The starting design was a nanobody directed at an Hpt domain protein from Paraburkholderia, and it could not be placed on that target with any confidence. Every structure and every effect on binding described here was computed, so each is a plausible estimate rather than a measurement.

Target sequence: MKPVGATKQAGFAGDPHLLQQKALELAGGDHVTARRLLEMIAQTDRTALAALRDSFRTASWDGVGSAAHRIAGSARMLECHEVFALLTRLEAAARGRDIVLATALLPHVADALGELGASIGKALTSTD

Starting nanobody: EVQLVESGGGVVQPGGSLRLSCAASGRTSRIYANYWYRQAAGIERELIASITQKGSTFYVDSVKGRFTISRDNSENTMYLQMNSLRAEDTGLYYCASFNISSSRFYEAYDYWGQGTLVTVSS

A model of the two together, with the target as the first chain:
């Protein structure tokens, strides 16, 4: 039996419960701060994805690199390792002016951030 | 420690079809995306298609509509269906995988196959 994709049940996104646990850990056990942290990361990722799409549209490869860098940082904080690795690769492609690879990576990034955003949304609604 | 083995290359006439396979073995659970590259004589490898673990795909314009990348998750095998082949499609075709290390640094690696030759000639 060959387990294809079996190590990550949510693909690029983390389990909402694990996201809650990590946010709470970062917030020193304070639930209000943990919730605000998750809301802030979700907003930062939405803003950075919009900036990323704009940078591709205008062929601003420095802009692609900067947006990818910001998203990688938030993914690292939440220990979303697959998102971190994907965005780090996009940043490197943009800085190295590998335009075809950077463009090929955009649908992967959009999928990963959509999954992460959905998981964060579930983490926020399940606290009630 | 992922091994990738391409197969399915050969000689075809213009307008013909070929299906390339890329079988993955080893620690395949860390593969997050698969790619096809091709290399014509005297030219650097070019990315032509990719597929994510979730099935999202990318194609360069020169193959869009003619080539289809797919994956059989149960077989750890990626495919490239190549239709309406042209002389400029001649080259060595490589599969590659995007992998993430399980180390605490979560480094990304690419693994490459040895390549399979596609010749499109009259």

Residues are numbered consecutively along each chain, without an antibody numbering scheme.

The first design made two substitutions in CDR2, S to N at position 56 and F to V at position 58, where the original residues had no assignable contacts. The modelled interface deteriorated, and the start remained the working design. The variant's placement was also uncertain, leaving no structural explanation.

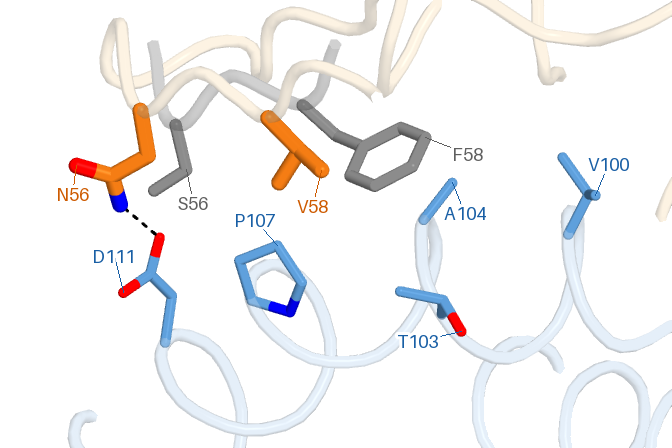
S to N at position 56 and F to V at position 58, with old side chains in gray, new ones in orange, and target V100, T103, A104, P107 and D111 in blue. Only one of the repeated predictions is pictured each time, with dashes for its possible hydrogen bonds; a bond that most other predictions lack is treated as absent in the text.

The second design changed N to M at position 34 in CDR1, another residue without known partners. The modelled interface was essentially unchanged. The nanobody still had no definite seat, and the substitution was not kept.

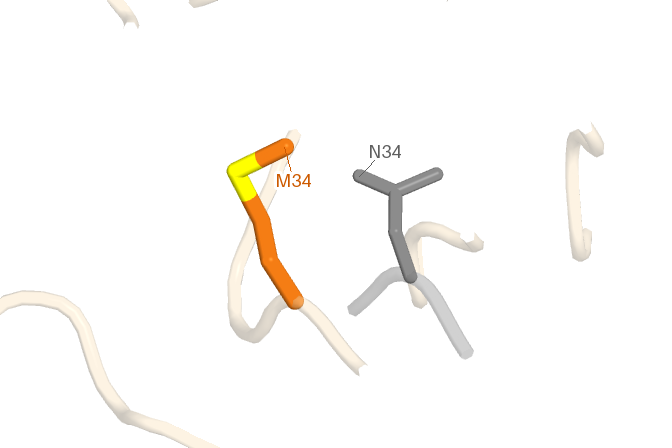
N to M at position 34, with no target residue near enough to draw.

Next came F to R at position 58 alone, with the phenylalanine's contacts still undefined. This made the modelled interface deteriorate. Since neither version docked convincingly, the cause could not be traced.

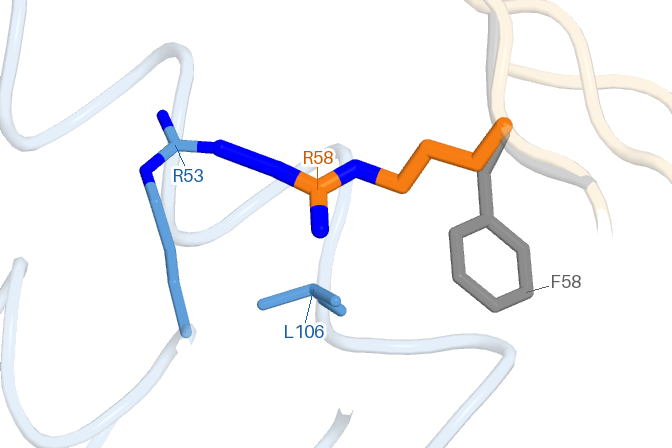
F to R at position 58, with the old binder laid onto the new pose near target R53 and L106.

The fourth design combined Y to F at position 35 in CDR1 with Q to S at position 53 in CDR2, again replacing residues with no reliable contacts. The modelled interface improved greatly, and this became the working design. The nanobody now had a defined position against the target's helices, with its F35 resting on target L101 and its S53 just grazing target E115. Removing the tyrosine hydroxyl may have spared the cost of burying a polar group beside a leucine, but the credit could not be divided between the two substitutions.

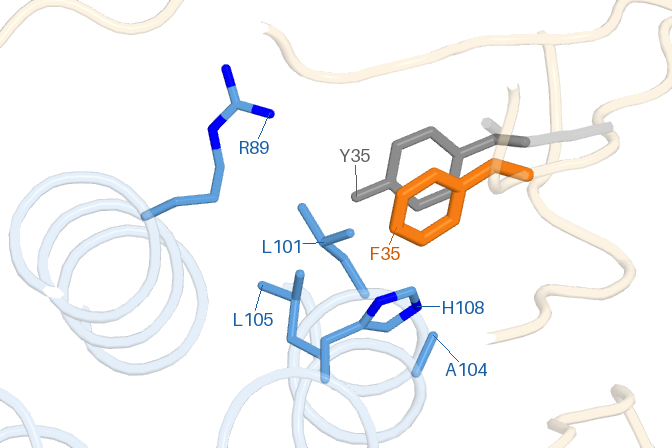
Y to F at position 35, among target R89, L101, A104, L105 and H108.

On that background, the fifth design changed K to D at position 54, where the CDR2 lysine lay against target D111 and E115. The modelled interface deteriorated sharply. The pose became unreliable, probably because a negative charge had replaced a positive one beside acidic target residues.

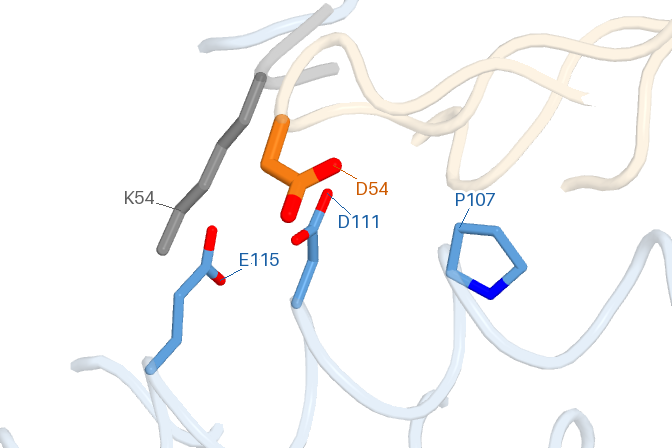
K to D at position 54, with the variant laid onto the earlier pose beside target P107, D111 and E115.

The sixth design tried T to L at position 52. This CDR2 threonine was tucked against target P107, H108 and D111, and hydrogen-bonded to that aspartate. A large deterioration of the modelled interface followed, and the nanobody lost its clear placement. Leucine is bulkier and has no hydroxyl, so it plausibly both crowded the site and gave up the hydrogen bond.

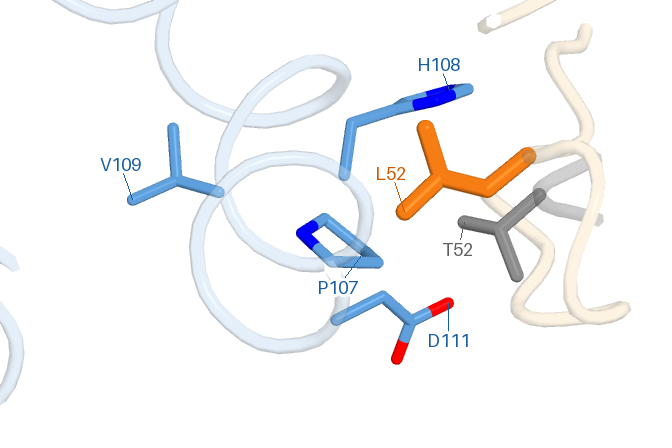
T to L at position 52, with the variant laid onto the earlier pose beside target P107, H108, V109 and D111.

The seventh design paired S to Y at position 29 with T to H at position 52. The CDR1 serine only brushed target P3, V4 and G5, while the threonine held its hydrogen-bonded place by target D111. The modelled interface deteriorated severely, and no dependable pose remained. Histidine can form hydrogen bonds but may have been too large here, although the tyrosine could also have contributed.

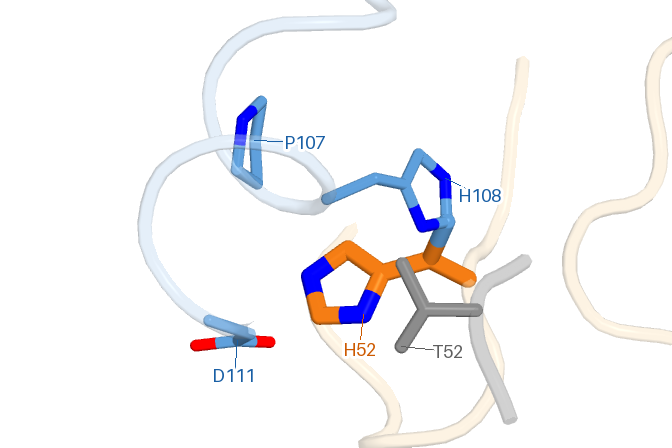
T to H at position 52, next to target P107, H108 and D111.

In the eighth design the substitution was S to F at position 50, a CDR2 residue in light contact with target A104 and H108. The modelled interface deteriorated greatly, and the docking became uncertain. Light contact need not mean spare room, and a phenyl ring probably could not fit so close to the helix.

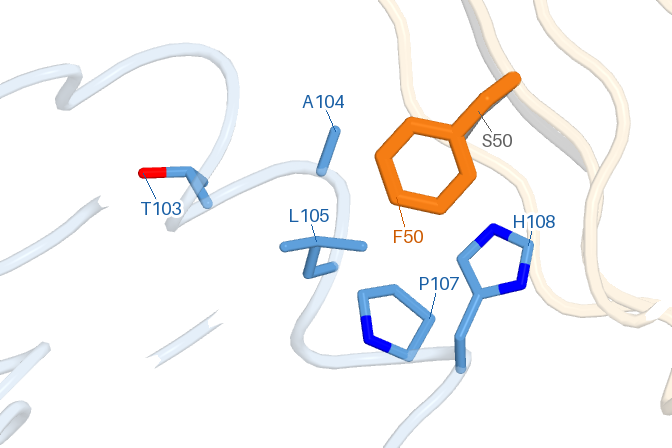
S to F at position 50, with the variant laid onto the earlier pose by target T103, A104, L105, P107 and H108.

The ninth design carried F to L at position 58 and S to R at position 102. The phenylalanine covered target V100, T103 and A104, whereas the CDR3 serine had no lasting partner. The result was a steep deterioration of the modelled interface, without a trustworthy pose. Leucine may have covered this patch of small side chains less well than a flat ring, but the arginine's effect could not be separated out.

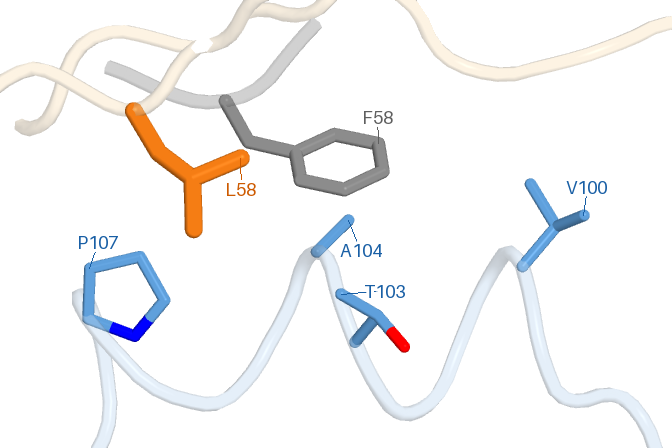
F to L at position 58, with target V100, T103, A104 and P107.

The tenth design changed R to Q at position 30, where the CDR1 arginine formed a salt bridge with target E82. The modelled interface deteriorated markedly. The glutamine found no steady partner and the nanobody shifted, its Y32 gaining contact with target E82 while its framework L47 left target A104. Losing the charge pair may have loosened an anchor for that pose.

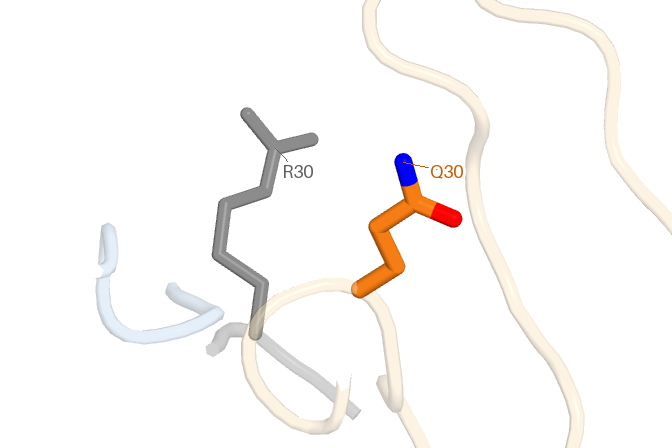
R to Q at position 30, with the old binder laid onto the new pose and no target residue near enough to draw.

The eleventh design joined S to N at position 29 with F to V at position 98. The serine skimmed target P3, V4 and G5, and the CDR3 phenylalanine leaned on target R89. Here the modelled interface deteriorated. The pose moved, leaving binder N29 in faint contact with target F12 and binder V98 scarcely reaching target R89. Valine likely offered too little surface to the long arginine side chain, though either substitution could have been responsible.

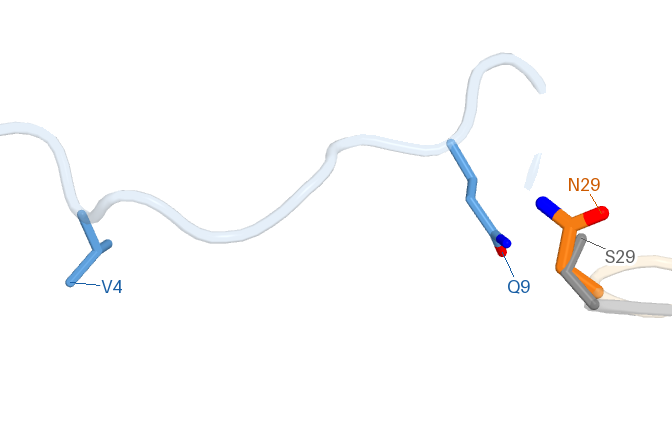
S to N at position 29, near target V4 and Q9.

The twelfth design revisited N to M at position 34, where the asparagine now lightly touched target H108. The modelled interface improved, making this the working design. The methionine touched that histidine just as lightly; elsewhere, binder Y32 gained contact with target E82 and binder R30 lost its salt bridge to it. These contacts did not clearly explain the gain. The same substitution had been neutral at the start, so its value apparently depended on the changes at positions 35 and 53.

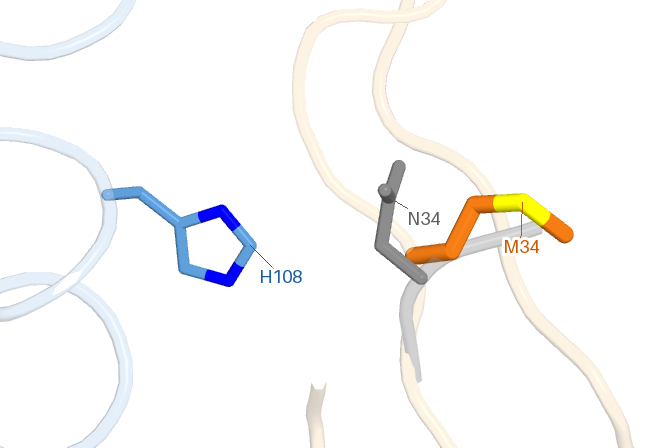
N to M at position 34, beside target H108.

The thirteenth design combined Y to L at position 32 with Y to D at position 111 of the nanobody. The former tyrosine, in CDR1, lay across target E82, A85 and L86; the latter, in CDR3, made no consistent contact. The modelled interface improved, and both substitutions entered the working design. In a shifted pose, binder L32 met target F12, E82 and L86, and binder F98 traded target L101 for A85 and L86. The new aspartate had no steady partner. The smaller leucine may have let the loops settle better against the helix, though it was never tested alone.

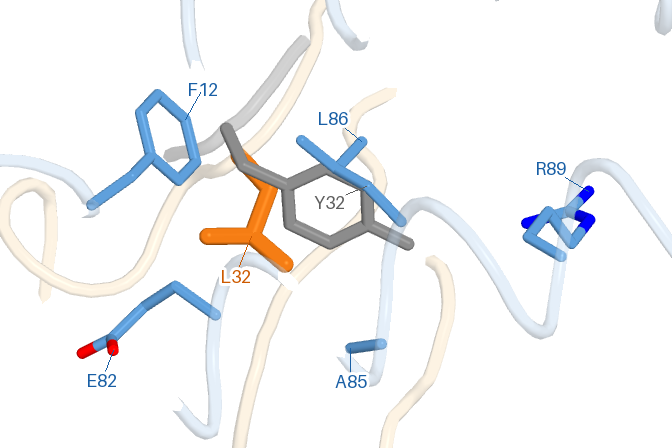
Y to L at position 32, among target F12, E82, A85, L86 and R89.

The fourteenth design changed K to S at position 54 and F to K at position 58. The lysine lay along target D111 and by now formed a salt bridge with E115, and the phenylalanine still covered target V100, T103 and A104. The modelled interface deteriorated heavily. Binder S54 hydrogen-bonded to target D111, binder K58 met target A104 and P107, and binder R30 reached target E82. However, binder L47 and T52 lost their packing against target A104 and D111, respectively. The new contacts probably could not repay the combined loss of a charge pair and an aromatic surface.

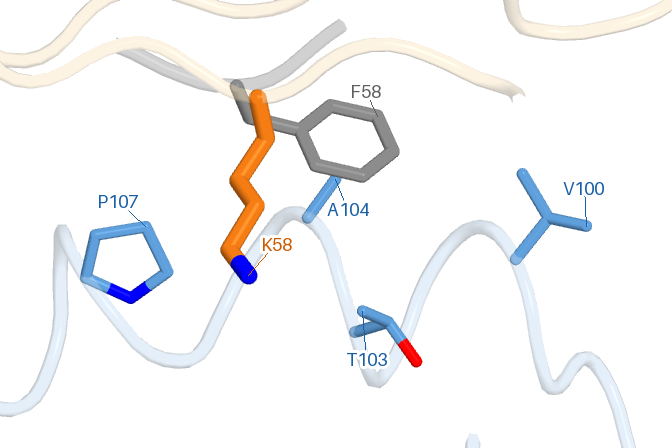
F to K at position 58, with target V100, T103, A104 and P107.

The fifteenth design tested T to I at position 52, where the threonine still sat against target P107 and H108 and hydrogen-bonded to D111. The modelled interface deteriorated by a wide margin. Isoleucine kept only target H108, and although binder S56 picked up a hydrogen bond to target D111, binder L32, A33 and L47 came away from target L86, H108 and A104, respectively. Isoleucine branches like threonine, which suggested that small size, the hydroxyl or both mattered more than branching.

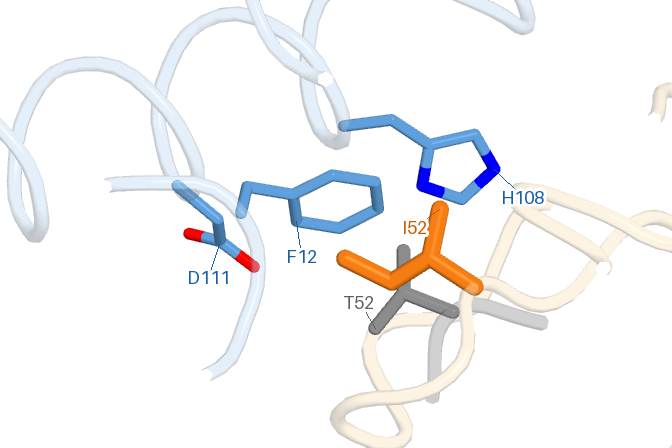
T to I at position 52, with the old binder laid onto the new pose near target F12, H108 and D111.

The best of the series was the thirteenth design, whose modelled interface was confidently placed and greatly improved over the start. It differed from the starting nanobody in carrying L32, M34, F35, S53 and D111.

Final nanobody: EVQLVESGGGVVQPGGSLRLSCAASGRTSRILAMFWYRQAAGIERELIASITSKGSTFYVDSVKGRFTISRDNSENTMYLQMNSLRAEDTGLYYCASFNISSSRFYEAYDDWGQGTLVTVSS

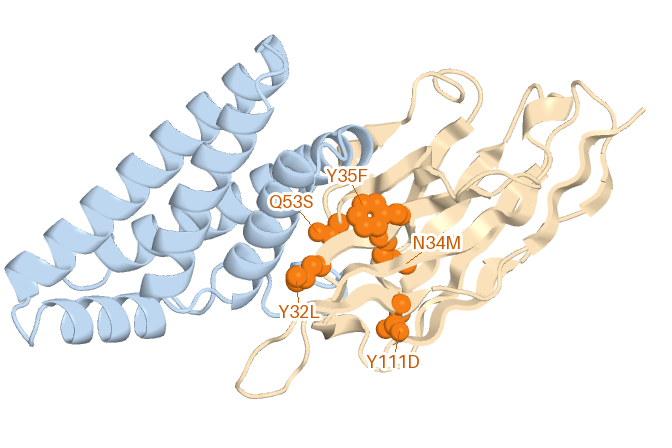
The whole final complex, with the target in pale blue, the binder in pale orange, and side chains that differ from the start as orange spheres.

For this target, the predictions favored nonpolar packing across the helices, flanked by matched charges. Binder F35, L47 and F58 together covered the target patch of V100, L101, T103 and A104. Binder L32 and F98 shared target L86, with the leucine extending to F12 and E82 and the ring to A85 and R89, while binder I100 and Y106 gathered at target H81. Around target H108, small side chains were favored: binder A33, S50 with a hydrogen bond to that histidine, and T52 with one to target D111. Salt bridges ran from binder K54 to target E115 and from binder D110 to target R89. Methionine was preferred at binder position 34 and arginine at 30, although the methionine's contact was slight and the arginine's salt bridge proved dispensable.

The predictions argued most clearly against bulk at binder positions 50 and 52 and a negative charge at 54. With less certainty, because most of those substitutions came in pairs, they also disfavored giving up the aromatic rings at 58 and 98.